Designing a minibinder for an ESX-1 secretion-associated protein from Segniliparus

The starting design is an 82-residue minibinder that lays two helices along a largely helical target, an ESX-1 secretion-associated protein from Segniliparus (possibly one domain of it).

Target: MQPAEVRRIGSELQGDGNQVGRIETDVITAGNLLVSALSGTPAASSAQGFATGTAQLGESMNKYHDYLVAFGQSLISAAASYEKIDEHHGRAFASVENKIDQADAPFRGFQG

Starting design: MDKFSKKRLKKLKNPRKILDGLVAFVDALFKLVKEFFEEAEDDDDYDDDAEEYFDEIFDAFDELRDDFKKVKKRLKKFLKIS

Co-folded model of the target and the binder:
């Protein structure tokens, strides 16, 4: 294993996770403006469907964001502990595994 | 260490299922937005500001799709070096 490369991938995944949070803000902002712009038109019921979809997307993106940050942190911890004897890593991985299991449920319900 | 990391990553196979699900969800939402755009564009009351907001949403989805591609690539790289 290459600890320095694993640490770098972990940091990059954390960055990827943070980018999801920024994209979510942009989607919600634009979606709210779009729903407002169409509220008095024949497209109003489609706007409601879109509002529901963007709320579910935002919820899923939040869980995905948390997952990526936690997984990236787990890789950083693994790389650091490879350089030292590690009893602490077992607890860190168990914590990440828990968050992953929680994050899976909304996607399964939505995608069906 | 490599063995330990691979074992933990295999236990975390749910991350790939979550990522694949999220990509499929974004594609489904793209379809809904396209139908929405076509419906609004055919309407005489279509607001030009609405078109701008559609464009912003499409751009955000492209960014999200790009982010997913990066994540997949990094995970593949991790598996090869671990």
């Amino acid at each position: 294993m290459q600890p320095a490369e694993v640490r770098r991938i972990g940091s990059e995944l954390q960055g990827d996770g943070n980018q999801v949070g920024r994209i979510e803000t942009d989607v919600i902002t634009a979606g709210n403006l779009l729903v407002s712009a169409l509220s008095g038109t024949p497209a109003a019921s489609s706007a409601q469907g879109f509002a529901t979809g963007t709320a579910q997307l935002g919820e899923s993106m939040n869980k995905y964001h948390d997952y990526l940050v936690a997984f990236g942190q787990s890789l950083i911890s693994a790389a650091a502990s490879y350089e030292k004897i590690d009893e602490h890593h077992g607890r860190a991985f168990a914590s990440v595994e828990n968050k992953i299991d929680q994050a899976d449920a909304p996607f399964r319900g939505f995608q069906g | 260490m490599d063995k330990f990391s691979k074992k933990r990553l295999k236990k975390l196979k749910n991350p790939r299922k979550i990522l694949d699900g999220l990509v499929a969800f974004v594609d489904a939402l793209f379809k809904l937005v396209k139908e929405f755009f076509e419906e609004a564009e055919d309407d005489d009351d279509y607001d030009d500001d609405a078109e701008e907001y559609f464009d912003e949403i499409f751009d955000a989805f492209d960014e999200l799709r790009d982010d997913f591609k990066k994540v997949k690539k990094r995970l593949k790289k991790f598996l090869k070096i671990s």

The binder's first helix runs past target Phe50, Leu57 and Tyr64, while its second follows target Leu34, Ile23, Asp16 and Ile9. Target residues are always labelled as such, and all others are the binder's. Each step makes one or more swaps in the parent, the best design so far. All structures and changes in binding are computed predictions, unconfirmed by measurement.

1. Problem: Loop residue Asp2 has no steady target contact, and Ala60, in the second helix, grazes target Ile23 and Val27. What do p.Asp2Ile and p.Ala60Phe do together? Solution: The variant ranks far lower than the parent, and the model cannot place it reliably. A ring at position 60 may crowd the interface, though this step cannot separate the swaps.

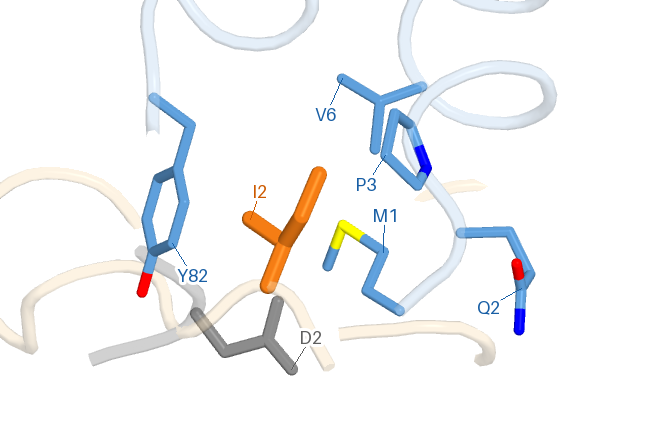
The p.Asp2Ile swap with target Met1, Gln2, Pro3, Val6 and Tyr82, showing the old side chain in gray, the new in orange and target residues in blue. Here and below, any dashes link polar atoms that lie close in one sampled model; the text counts only contacts that most of the models share.

2. Problem: Leu29, in the first helix, rests against target Phe50, Gly53 and Leu57, while Ile81, near the binder's end, meets target Glu5 and Ile9. How do p.Leu29His and p.Ile81Leu fare? Solution: They score about level with the parent, which stays. In a shifted pose, His29 keeps those neighbors and hydrogen-bonds to target Thr54, while Leu81 loses target Ile9. Gain and loss may cancel.

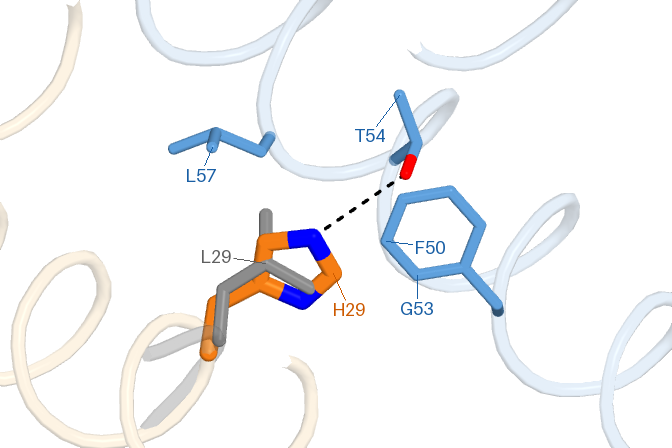
The p.Leu29His swap with target Phe50, Gly53, Thr54 and Leu57.

3. Problem: Leu75, in the second helix, leans on target Phe71. What follows from p.Leu75Pro? Solution: By the model, the variant is far less likely to bind. No dependable pose emerges, probably because proline, lacking a backbone amide hydrogen, disrupts the helix.

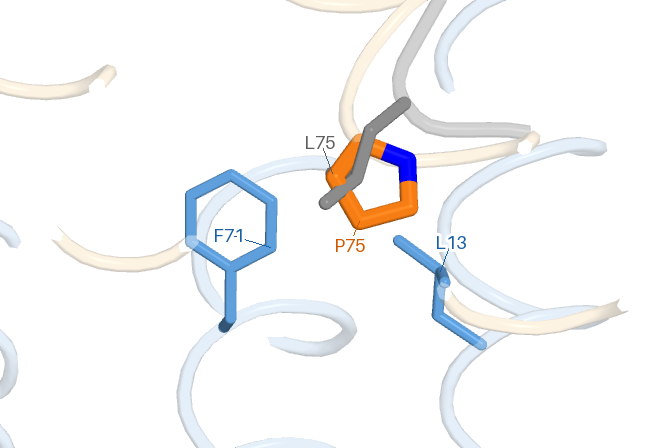
The p.Leu75Pro variant laid onto the parent's pose, with target Leu13 and Phe71.

4. Problem: Ala60 only brushes target Ile23 and Val27. What does p.Ala60Trp do alone? Solution: It is expected to hurt greatly, and the binder's placement becomes uncertain. Together with the phenylalanine variant, this suggests too little room here for a large ring.

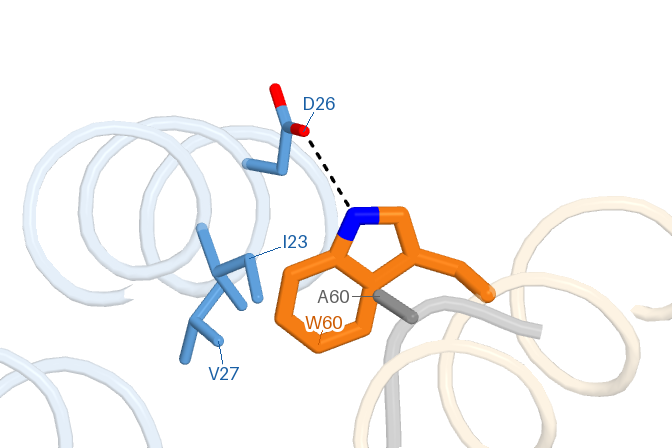
The p.Ala60Trp swap with target Ile23, Asp26 and Val27.

5. Problem: Asp45, in the loop between the helices, makes no lasting target contact. How does p.Asp45Glu compare? Solution: The ranking hardly moves, and the parent stays. The pose shifts and Lys77 parts from target Arg8, but Glu45 also finds no steady partner. Keeping the charge in an unengaged loop probably changes little.

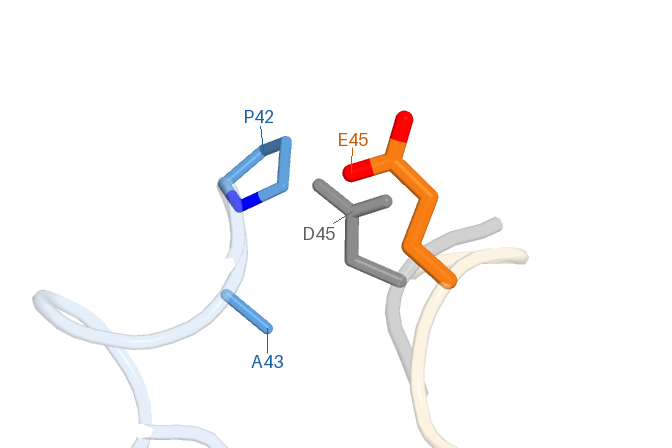
The p.Asp45Glu swap with target Pro42 and Ala43, the old binder laid onto the new pose.

6. Problem: Arg74, in the second helix, lies against target Leu13 and forms salt bridges with target Glu12 and Asp16. What comes of p.Arg74Tyr? Solution: It scores far below the parent and yields no trustworthy pose. A neutral ring cannot form those bridges, so this acidic patch probably favors a positive charge.

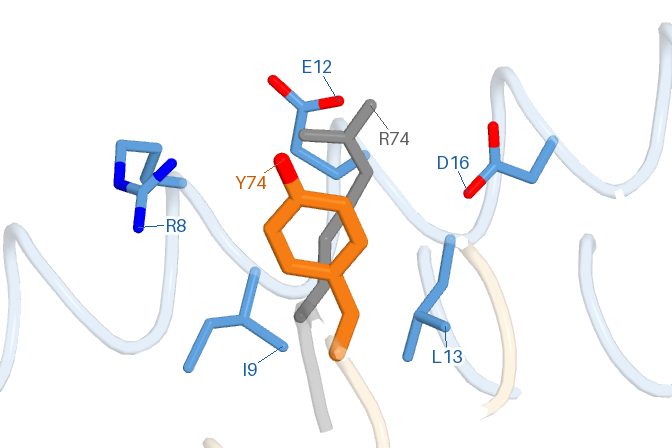
The p.Arg74Tyr swap with target Glu12, Leu13 and Asp16.

7. Problem: Arg8, early in the first helix, touches target Phe93. Where does p.Arg8Leu rank? Solution: It roughly ties with the parent and is not kept. Leu8 meets target Phe71 instead, perhaps trading one contact for another of similar worth.

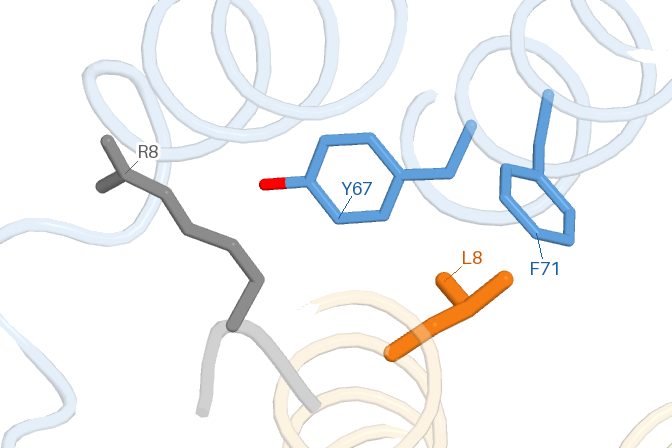
The p.Arg8Leu swap with target Tyr67 and Phe71, the old binder laid onto the new pose.

8. Problem: In the first helix, Phe4 touches target Phe93, and Leu29 meets target Phe50, Gly53 and Leu57. What do p.Phe4Pro and p.Leu29Ile do? Solution: The score is about unchanged, so the parent stays. Pro4 has no steady contact, and Ile29 merely grazes target Leu57. The shifted pose may compensate by bringing Ala50 to target Leu38 and Lys77 to target Glu5.

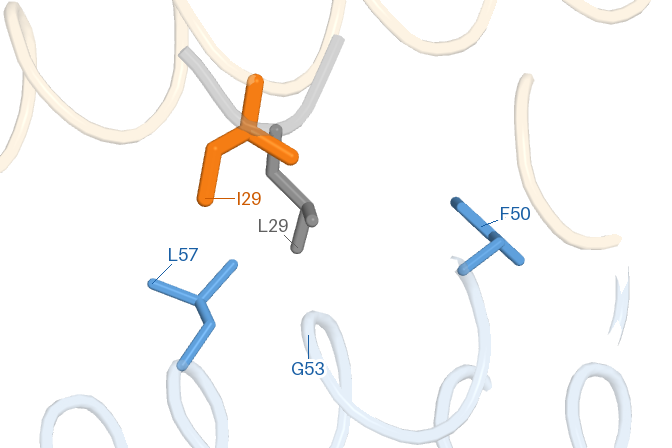
The p.Leu29Ile swap with target Phe50, Gly53 and Leu57.

9. Problem: Phe68, in the second helix, sits against target Tyr64. How does p.Phe68Leu fare? Solution: It is far inferior by the score, with no convincing placement. Leucine is also hydrophobic, so the ring's size or flat shape may be what matters in this parent.

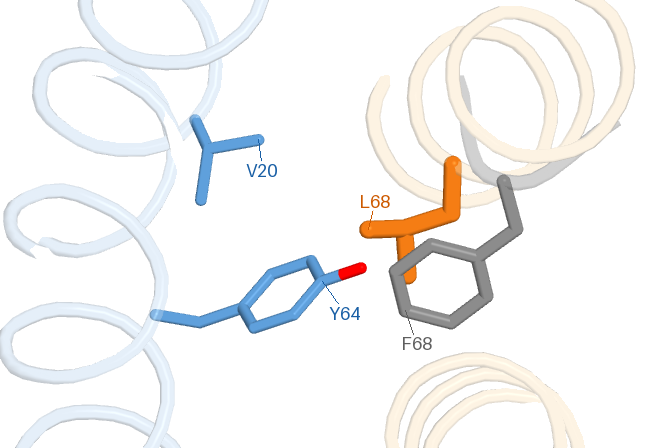
The p.Phe68Leu swap with target Val20 and Tyr64.

10. Problem: Leu32, in the first helix, skims target Phe50, and Arg74 pairs with target Glu12 and Asp16. What follows from p.Leu32Gln with p.Arg74Ile? Solution: The pair ranks far lower, and the model settles on no reliable pose. Losing the positive charge would fit step 6, although the polar Gln32 may contribute.

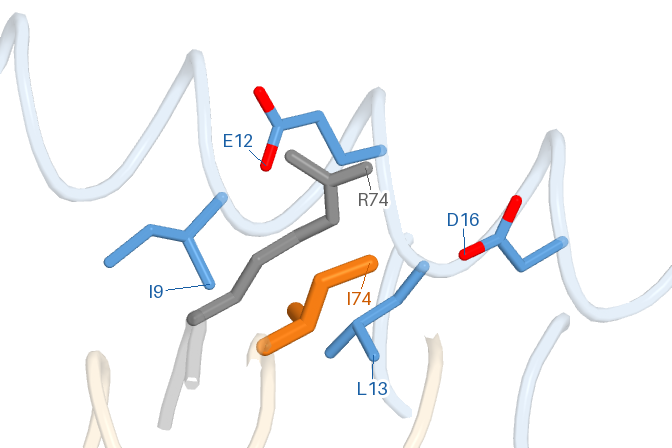
The p.Arg74Ile swap with target Ile9, Glu12, Leu13 and Asp16.

11. Problem: Phe36, late in the first helix, contacts target Leu34, Leu38 and Ser46. What does p.Phe36Thr do? Solution: It ranks higher and becomes the parent. Thr36 hydrogen-bonds to target Ser46 and touches target Ala47. The pose shifts, bringing Leu22 to target Ser60, Leu32 to target Phe50 and Glu39 to target Ala43, while Glu63 and Lys77 move away from like charges. The smaller side chain may let the whole helix settle more snugly.

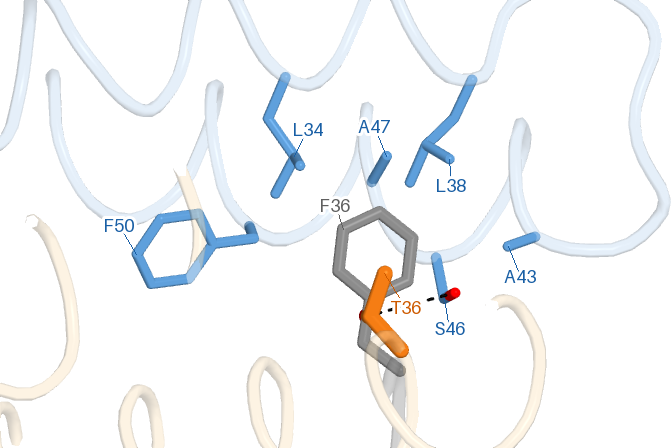
The p.Phe36Thr swap with target Leu34, Leu38, Ser46 and Ala47.

12. Problem: Asp67, in the second helix, lies against target Asp16, which is also negative. How does p.Asp67Leu compare? Solution: The variant is more likely to bind, by the model, and is carried forward. Leu67 contacts target Asp16, Gln19 and Val20, probably replacing repulsion with nonpolar packing. Elsewhere, the Pro15 backbone hydrogen-bonds to target Tyr64, and Glu63 forms a salt bridge with target Arg22.

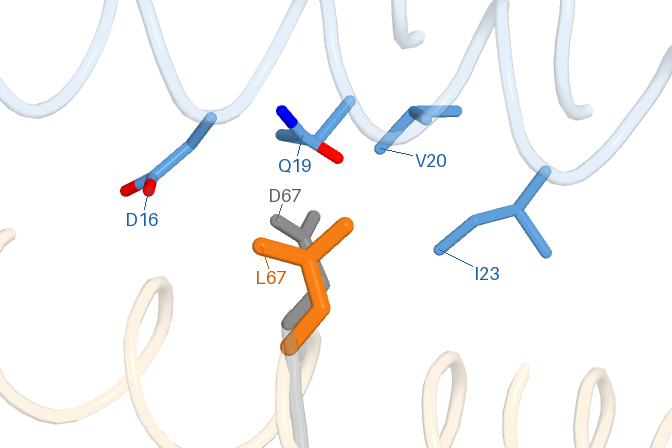
The p.Asp67Leu swap with target Asp16, Gln19, Val20 and Ile23.

13. Problem: Tyr53, early in the second helix, covers target Leu33, Leu34 and Ala37, while Arg74 bridges target Glu12 and Asp16. What comes of p.Tyr53Ala with p.Arg74Lys? Solution: The pair scores above the parent, and both swaps are kept. Lys74 preserves the salt bridges, and Ala53 still reaches target Leu33 and Leu34. Pro15 gains target Phe71, Ile18 target Tyr67 and Phe61 target Thr54, although Thr36 loses its hydrogen bond. The added packing may explain the gain, but neither swap can be credited alone.

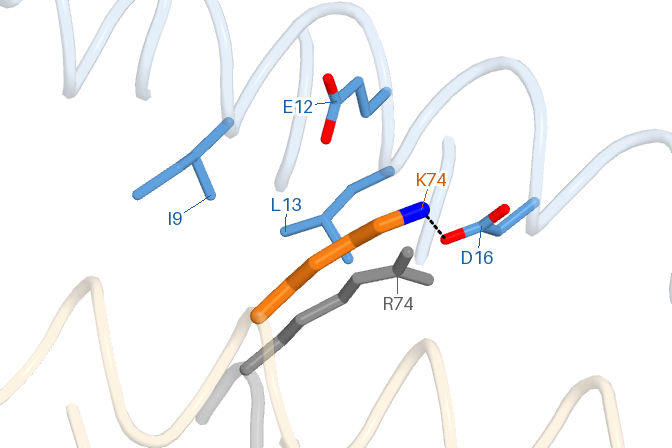
The p.Arg74Lys swap with target Ile9, Glu12, Leu13 and Asp16.

14. Problem: Glu63, in the second helix, touches target Ile23 and is again near the negative target Asp26. Where does p.Glu63Arg rank? Solution: It comes out about even and is not kept. Arg63 forms a salt bridge with target Asp26 but leaves target Ile23, which may offset the better charge match.

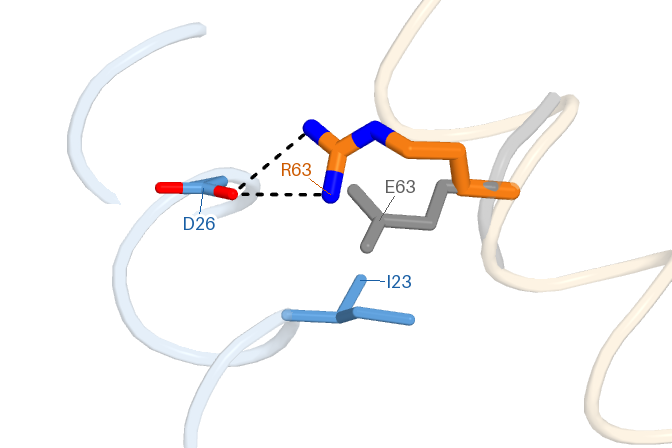
The p.Glu63Arg swap with target Ile23 and Asp26.

15. Problem: In the first helix, Phe25 meets target Gln56 and Leu57, and Leu29 now meets target Gly53, Thr54 and Leu57. How do p.Phe25Met and p.Leu29Tyr fare? Solution: Together they are expected to hurt. Met25 touches target Leu57 and Ser60, while Tyr29 adds target Phe50 and a hydrogen bond to target Thr54. However, Val26, Thr36 and Ala40 lose contacts, so the local gains may cost fit along the helix. Neither swap is isolated.

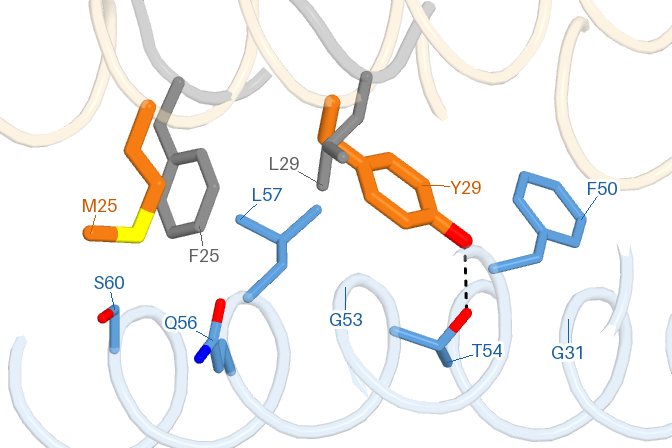
The p.Leu29Tyr and p.Phe25Met swaps with target Phe50, Thr54, Gln56, Leu57 and Ser60.

16. Problem: Leu19, in the first helix, rests on target Tyr64. What follows from p.Leu19Ala? Solution: It is inferior by the score. Ala19 scarcely reaches that ring, and the packing gained in step 13 disappears, though Leu12 and Phe68 pick up contacts. Alanine is probably too short to support this stretch.

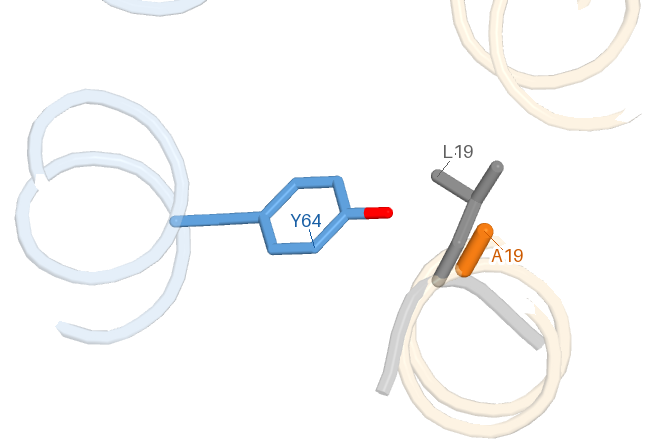
The p.Leu19Ala swap with target Tyr64.

17. Problem: Phe61, in the second helix, contacts target Val27, Phe50 and Thr54. What does p.Phe61Ala do? Solution: The variant ranks far lower. Ala61 has no steady contact, and Pro15, Val26 and Leu29 lose interactions, though Ala50 gains target Leu38. Removing the ring probably leaves a hollow in the middle of the interface.

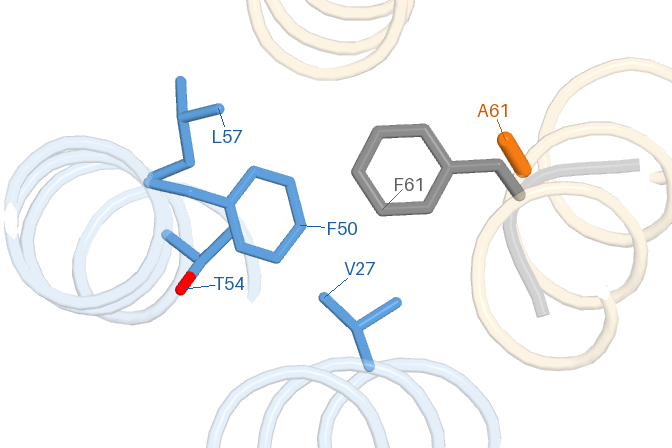
The p.Phe61Ala swap with target Val27, Phe50, Thr54 and Leu57.

18. Problem: Val26, in the first helix, touches target Leu57. How does p.Val26Ile compare? Solution: It scores below the parent. Ile26 keeps that contact and Phe68 gains target Val20 and Tyr64, so the contacts do not explain the drop.

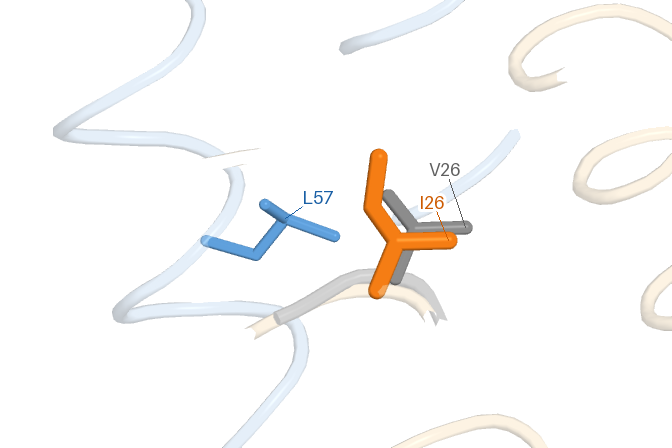
The p.Val26Ile swap with target Leu57.

The best design comes from step 13 and carries p.Phe36Thr, p.Tyr53Ala, p.Asp67Leu and p.Arg74Lys. It ranks far higher than the start, and its interface is predicted with confidence.

Final design: MDKFSKKRLKKLKNPRKILDGLVAFVDALFKLVKETFEEAEDDDDYDDDAEEAFDEIFDAFDELRDLFKKVKKKLKKFLKIS

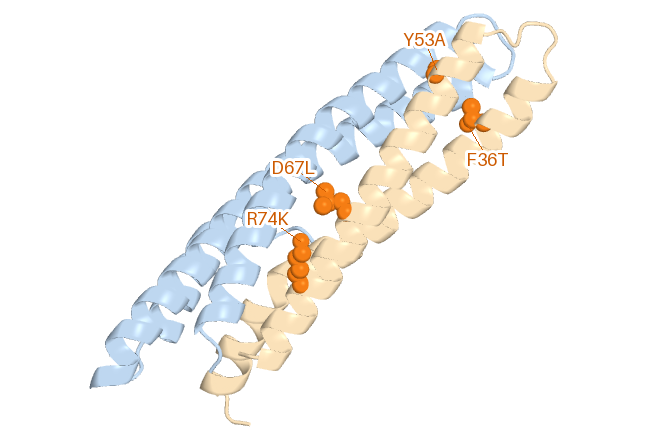
The final complex, with the target pale blue, the binder pale orange and side chains that differ from the start as orange spheres.

For this target, the predictions favor a long hydrophobic face across both helices. They favor a large ring at position 61 against target Val27 and Phe50, leucine over alanine at 19 against target Tyr64, and valine over isoleucine at 26. At the acidic patch of target Glu12 and Asp16, they favor lysine or arginine at 74 and leucine over aspartate at 67. Threonine is preferred to phenylalanine at 36, and alanine is accepted at 53, at least alongside Lys74. Phe68 also appears worth keeping, although it has no steady target contact in the final complex.

The predictions disfavor a bulky ring at 60, proline at 75, an uncharged residue at 74, and trimming 19 or 61 to alanine. A new hydrogen bond or salt bridge does not ensure a higher rank, and the favored steps all add contacts beyond the swapped sites.